The starting design was a 64-residue minibinder that laid two helices across a mostly helical face of a TPR repeat-containing protein from Shewanella sp. HN-41. The target sequence shown may be a single domain of that protein. All structures and effects on binding described here came from computation, not from experiment.

Target: MFIKSEQFFDAKLALKELCHLSPRYLTKLAHLEFLTGDSLAAVNTYNEYLSQFGEDIHAWIALANVFIRLGAIESAQIALNYVLSVEPDNKQATTLLSSLS

Starting design: MKKELKKKKKLLEKAIDAVEALSEKFSDEDDDEKSPEYRVIKDFLEDLRDELKKDLKKVEKELQ

This is the structural model for those sequences.
Amino acid sequence: MFIKSEQFFDAKLALKELCHLSPRYLTKLAHLEFLTGDSLAAVNTYNEYLSQFGEDIHAWIALANVFIRLGAIESAQIALNYVLSVEPDNKQATTLLSSLS
Amino acid sequence: MKKELKKKKKLLEKAIDAVEALSEKFSDEDDDEKSPEYRVIKDFLEDLRDELKKDLKKVEKELQ
């Protein structure tokens, strides 16, 4: 059950090229980076996305999960509080935030 | 306009090929039922493939 890092690299590279033309795919690249253990890259990629689509609360929740894995708890709380400021009944954000207290 | 759309088509095709090749590495023969992380990755890759193919069809229709 082993996947070589080279094969993740090819998919990530192809998505990066697509993102240059269509930034809306940045969340897909960021999620792949997160799922494959490249959490610092995922933070950078989500931030790039959110600089252009800062209203996308789903991406803020996803970024919070990356921060949680990194142990960046204050950053995760900031992201989740923003989500709740926009959508106060968001169950994902409420659940995640309570788990950090 | 058409030049940019053709570029997007090529990049979508390249991304689909790369995602499918990666997804093949998560075949059932290689799955370990104790490895839910691999299942999450496989499910994501399959969903991404489907989304990219849908977007490719839209681009192809616009190029007609």
């Amino acid at each position: 059950m082993f996947i070589k890092s080279e094969q993740f690299f090819d998919a990530k590279l192809a998505l990066k090229e697509l993102c240059h033309l269509s930034p809306r795919y940045l969340t897909k690249l960021a999620h792949l980076e997160f799922l494959t253990g490249d959490s610092l890259a995922a933070v950078n990629t989500y931030n790039e996305y959110l600089s252009q689509f800062g209203e996308d609360i789903h991406a803020w929740i996803a970024l919070a999960n990356v921060f949680i894995r990194l142990g960046a708890i204050e950053s995760a709380q900031i992201a989740l509080n923003y989500v709740l400021s926009v959508e106060p009944d968001n169950k994902q954000a409420t659940t995640l935030l309570s788990s950090l207290s | 306009m058409k030049k940019e759309l053709k570029k997007k088509k090529k990049l979508l095709e390249k991304a689909i090929d790369a995602v499918e090749a990666l997804s093949e590495k998560f075949s059932d023969e290689d799955d370990d039922e104790k490895s839910p992380e691999y299942r999450v990755i496989k499910d994501f890759l399959e969903d991404l493939r489907d989304e990219l193919k849908k977007d490719l069809k839209k681009v192809e229709k616009e190029l007609q």

On the binder's first helix, Lys7, Leu11 and Leu12 gathered around the target's Leu18 and Leu21, and Lys14 formed a salt bridge with target Glu17. Further along, binder Ala18 met target Ala11, while Leu22, Lys25 and Phe26 covered a patch made of the target's Ile3, Gln7 and Phe8.

On the second helix, Phe44 lay against target Lys28, His31, Leu32 and Leu35, flanked by binder Ile41 and Leu48. Binder Glu51 paired with target Lys28, and Leu52 and Asp55 met target Tyr25, the aspartate through a hydrogen bond. Each mutant was made from the best design so far and compared with it.

Lys8Tyr raised the predicted affinity. The lysine, on the first helix, had only grazed the target's Leu21 and Ser22. The tyrosine rested against Leu18, Leu21 and Ser22 and formed a hydrogen bond to the serine, while binder Leu48 gained a contact with target Tyr25. An aromatic ring with a polar tip probably suited this site, where exposed leucines lay beside a hydroxyl group. This mutant became the best design so far.

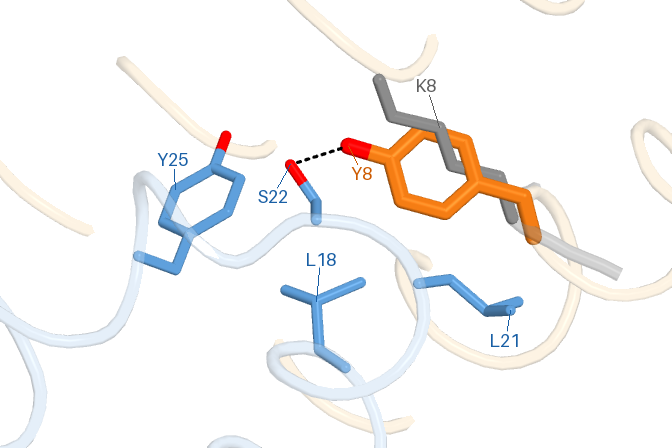
Binder swap Lys8Tyr, with the old side chain in gray, the new one in orange, and target Leu18, Leu21, Ser22 and Tyr25 in blue. These views use one predicted model apiece and draw its polar contacts as dashes; the discussion ignores those that don't recur across predictions.

Glu13Gln was predicted to be neutral. Neither side chain at this first-helix position made lasting contact with the target, so removing the charge had little to act on. Elsewhere, binder Lys25 lost its contact with target Ile3, at no evident cost. The swap was not kept.

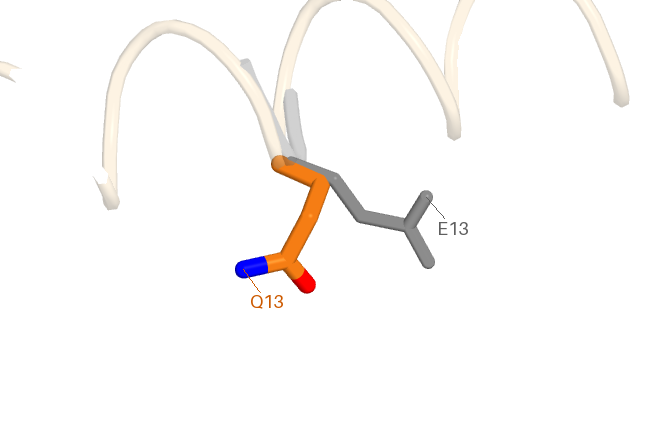
Glu13Gln on the binder, with no target residue near enough to be drawn.

With Lys14Phe, predicted affinity fell. The salt bridge to target Glu17 gave way to a contact between the ring and target Ala14. Near target Ile3, a contact from binder Tyr38 replaced the one from Lys25. A large hydrophobic group may have been poorly suited to a spot beside an acidic side chain, with only a small alanine to rest on. Lys14 was retained.

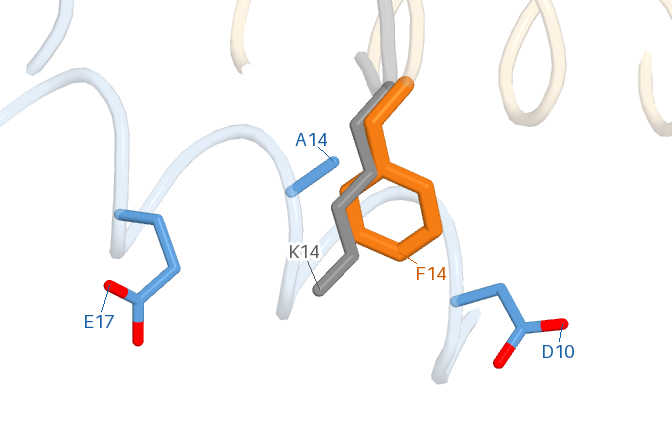
Binder swap Lys14Phe beside target Asp10, Ala14 and Glu17.

Lys7Ala + Asp30Pro left the ranking essentially unchanged. Shortening Lys7 removed its contact with target Leu21, while position 30, in the loop between the binder's helices, stayed clear of the target as either aspartate or proline. The lysine's contact therefore seemed dispensable, unless the two swaps offset each other. Neither was carried forward.

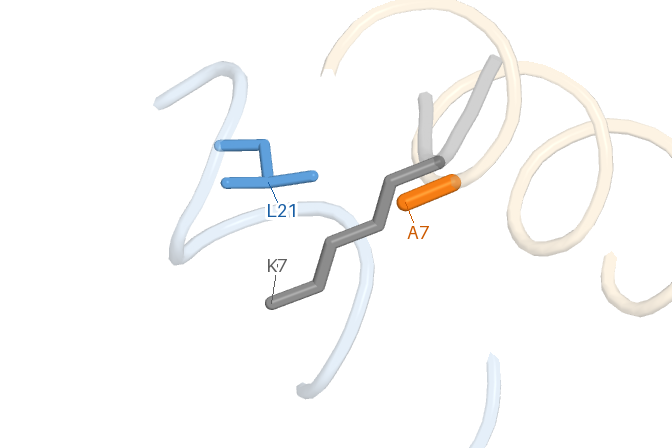
Binder swap Lys7Ala near target Leu21.

Phe44Asn + Glu51Ala ranked far lower. On the second helix, asparagine formed a hydrogen bond to target His31 and still touched Leu35, but lost the ring's contacts with Lys28 and Leu32. Alanine at position 51 could not maintain the salt bridge to target Lys28. The first helix was affected too: binder Tyr8 traded target Ser22 for Tyr25, and Lys7 left target Leu21. Lost hydrophobic cover and a lost charge pair were both plausible causes, but this mutant could not separate them. It was discarded.

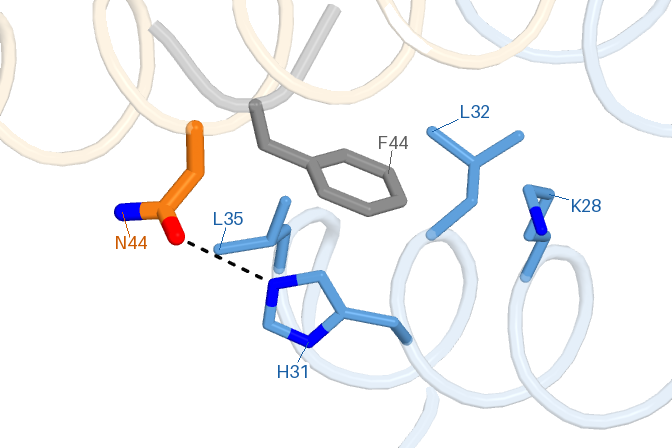
Binder swap Phe44Asn among target Lys28, His31, Leu32 and Leu35.

Tyr8Phe was predicted to be deleterious. The ring still touched the target's Leu18 and Ser22 and now reached Tyr25, but the hydrogen bond to Ser22 and the contact with Leu21 were gone. Binder Leu48 also lost its contact with target Tyr25. Since the two side chains differ only by a hydroxyl, that group appeared to matter, whether by hydrogen bonding or by positioning the ring. Tyr8 stayed.

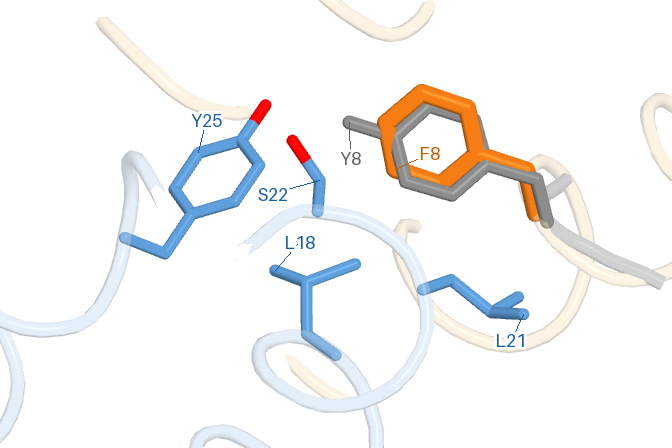
Binder swap Tyr8Phe with target Leu18, Leu21, Ser22 and Tyr25.

Predicted affinity fell with Phe44Asp. Of the phenylalanine's partners on the target, the aspartate kept only Leu35, and it formed no salt bridge with nearby Lys28. Binder Tyr8 again switched from target Ser22 to Tyr25. Made alone, this swap showed that position 44 was sensitive in its own right, probably because a short, charged side chain could not cover the leucines and the aliphatic stem of the target's lysine. It was not adopted.

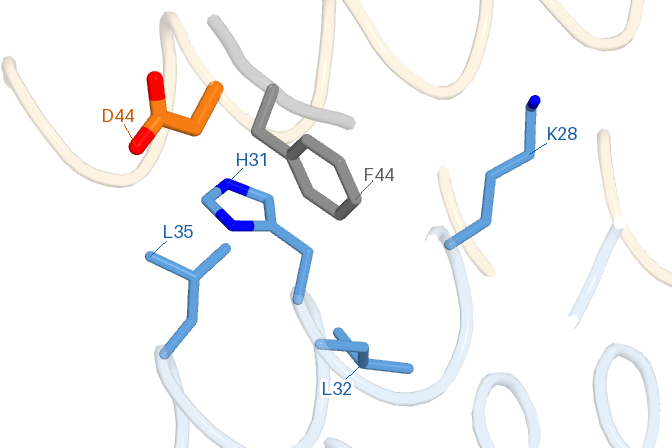
Binder swap Phe44Asp facing target Lys28, His31, Leu32 and Leu35.

Lys14Arg had no appreciable effect on predicted affinity. The arginine kept the positive charge but did not reproduce the salt bridge to target Glu17, and merely brushed Ala14. Binder Tyr38 gained a hydrogen bond to the backbone of target Met1. Loss of the salt bridge alone was thus unlikely to explain the result for Lys14Phe; a flexible, positively charged side chain may have been enough here. The lysine remained in place.

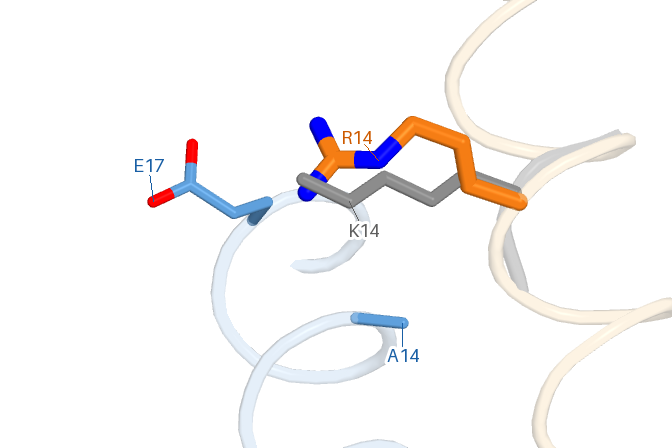
Binder swap Lys14Arg next to target Ala14 and Glu17.

Leu22Glu ranked about level with the best design so far. The glutamate, late in the first helix, stayed against target Phe8 but lost the leucine's contact with Gln7. Binder Tyr38 and Ile41 picked up target Ile3 as Lys25 let go of it, and Ile41 also reached target Phe8. These adjustments may have compensated for placing a charge near a hydrophobic patch. The swap was not kept.

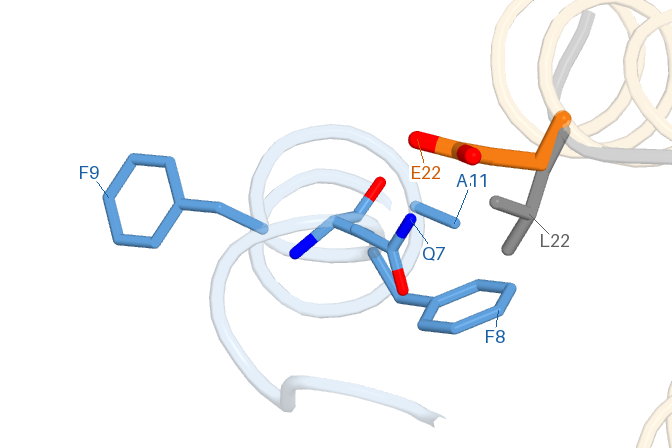
Binder swap Leu22Glu near target Gln7, Phe8, Phe9 and Ala11.

For Tyr8Met + Asp55Trp, predicted affinity fell sharply. Methionine made only glancing contact with target Leu21, giving up the tyrosine's hold on Leu18 and Ser22. In the best design so far, Asp55 on the second helix formed a salt bridge with target Arg24 as well as its hydrogen bond to Tyr25. Tryptophan leaned against both residues but made neither polar interaction. Either swap could have accounted for much of the drop, and both were rejected.

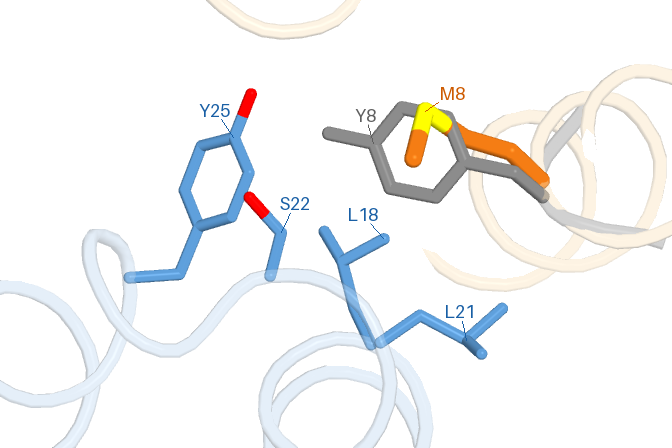
Binder swap Tyr8Met with target Leu18, Leu21, Ser22 and Tyr25.

Asp31Glu was predicted to be neutral. This loop position did not engage the target before or after, and the swap preserved the charge while adding just one methylene group. The best design so far was unchanged.

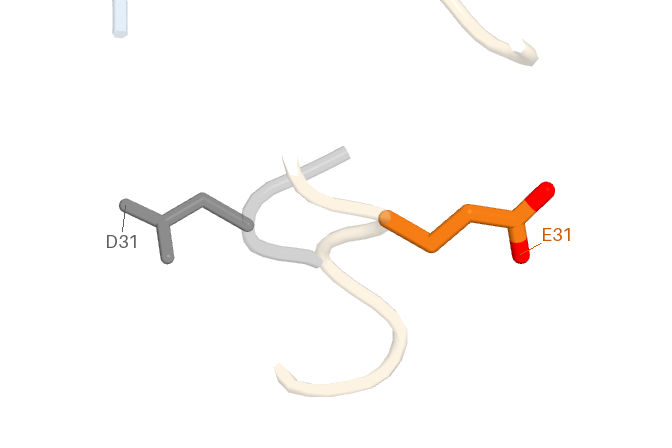
Binder swap Asp31Glu, with the old binder superimposed on the new pose and no target residue within drawing range.

The ranking held steady with Tyr38Trp. In the best design so far, this tyrosine on the second helix only skimmed target Met1, and the tryptophan found no stable partner at all. The larger ring evidently had little to gain or lose at this edge of the interface, and it was not carried forward.

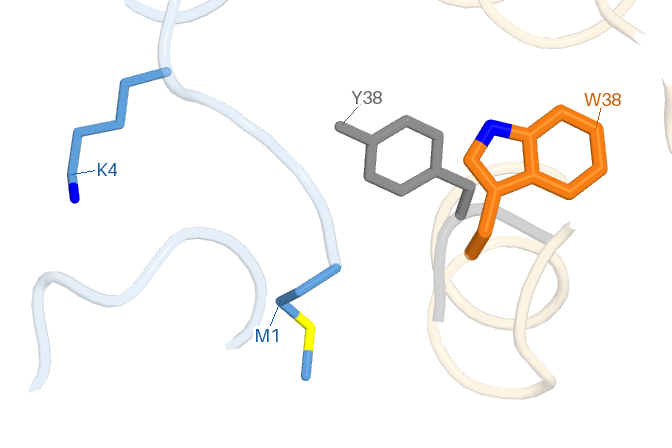
Binder swap Tyr38Trp near target Met1 and Lys4.

Asp55Phe was predicted to be strongly deleterious. Like tryptophan, phenylalanine lay against target Arg24 and Tyr25 without replacing the salt bridge or the hydrogen bond. Binder Tyr8 moved from target Ser22 to Tyr25, and Lys7 lost target Leu21. With no second swap present, the large drop could be assigned to position 55. The likely reason was that arginine and the tyrosine hydroxyl were better served by a carboxylate than by nonpolar bulk. Asp55 was retained.

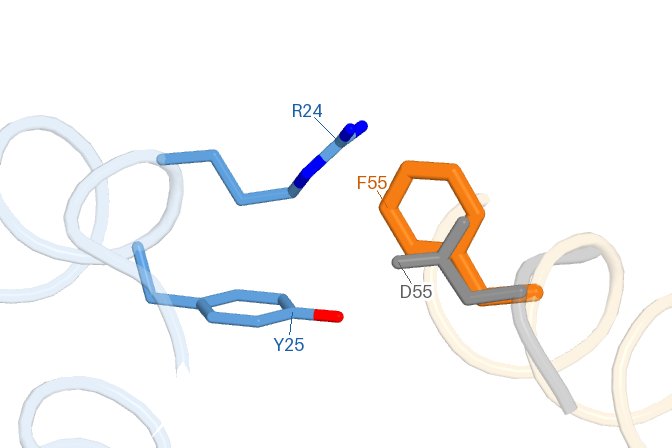
Binder swap Asp55Phe against target Arg24 and Tyr25.

Ile41Val + Phe44Glu lowered the predicted affinity greatly. The shorter valine scarcely reached target Leu35, and the glutamate touched His31 and Leu35 but lost Lys28 and Leu32. Both swaps thinned the hydrophobic cover over the same target helix. The result agreed with the earlier polar replacements of Phe44, although the valine's share could not be determined. Neither swap was kept.

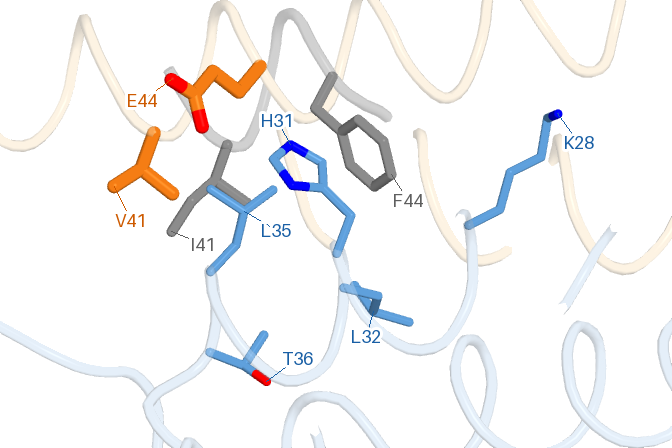
Binder swaps Phe44Glu and Ile41Val opposite target Lys28, His31, Leu32, Leu35 and Thr36.

Leu45Arg + Asp55Arg ranked much lower. Leu45, on the second helix, had only lightly touched target Leu32, and its replacement made no lasting contact. Arginine at position 55 lost the aspartate's interactions and brought a positive charge close to target Arg24, while binder Tyr8 once more exchanged target Ser22 for Tyr25. Charge repulsion was a plausible contributor, though an effect of Leu45Arg could not be excluded. The mutant was set aside.

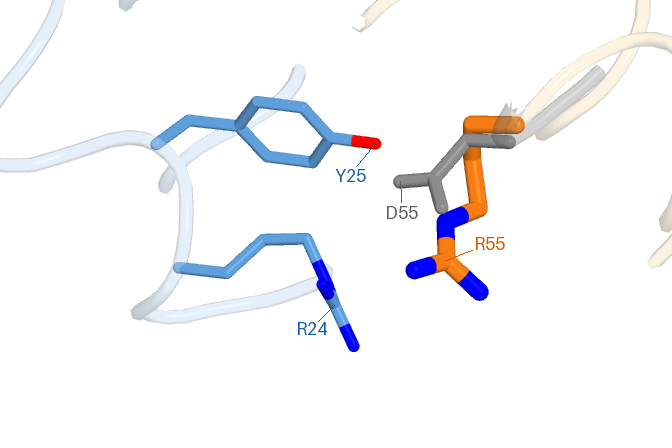
Binder swap Asp55Arg beside target Arg24 and Tyr25.

With Leu11Ala + Phe26Leu, predicted affinity rose. Alanine kept the contact with target Leu18 but gave up those with Glu17 and Leu21. At the end of the first helix, Phe26 had no longer engaged the target in the best design so far, whereas leucine settled against target Phe8. Smaller side chains may have let the helix seat more comfortably, but the contacts did not fully explain the gain, and neither swap was tested alone. Both were carried forward.

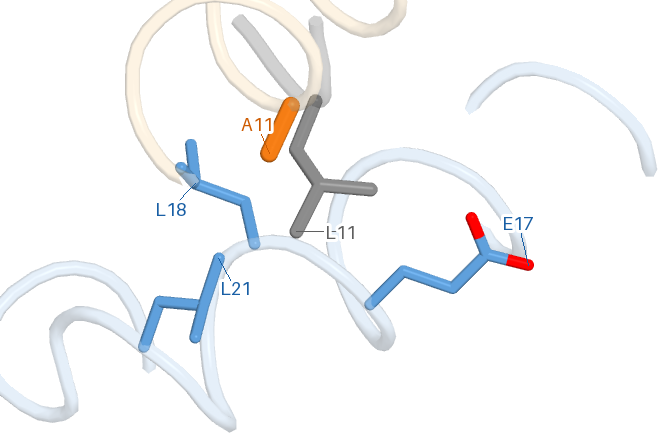
Binder swap Leu11Ala with target Glu17, Leu18 and Leu21.

The best design overall was therefore Lys8Tyr + Leu11Ala + Phe26Leu, which ranked far higher than the starting design and had a confidently predicted interface.

Final design: MKKELKKYKKALEKAIDAVEALSEKLSDEDDDEKSPEYRVIKDFLEDLRDELKKDLKKVEKELQ

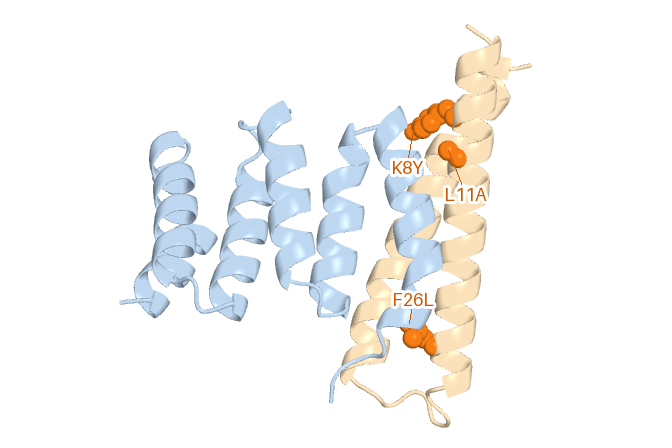
The whole final complex, with the target in pale blue, the binder in pale orange and the side chains that differ from the start as orange spheres.

In the final model, binder Tyr8 still lay over target Leu18, Leu21 and Ser22, and Asp55 kept its hydrogen bond to target Tyr25. The hydrogen bond to Ser22 and the salt bridge to Arg24 were no longer evident, so neither should be regarded as a fixed feature of the interface.

Overall, the predictions favored a binder that covered the target's exposed leucines and met the neighboring polar groups with matching side chains. The clearest preferences were for tyrosine at binder position 8, over target Leu18 and Leu21; a large hydrophobic ring at 44, against target Lys28, His31, Leu32 and Leu35; and aspartate at 55, beside target Arg24 and Tyr25. Lysine or arginine suited position 14, near target Glu17, and alanine at 11 with leucine at 26 was favored as a pair. Binder Ile41, Leu48 and Glu51 supported the second helix's contacts, though their separate contributions were not established. Positions 13, 22, 30, 31 and 38 tolerated the swaps tried, as did 7. The predictions argued against polar or acidic residues at 44, aromatic or positive residues at 55, phenylalanine at 14, and removal of the hydroxyl at 8.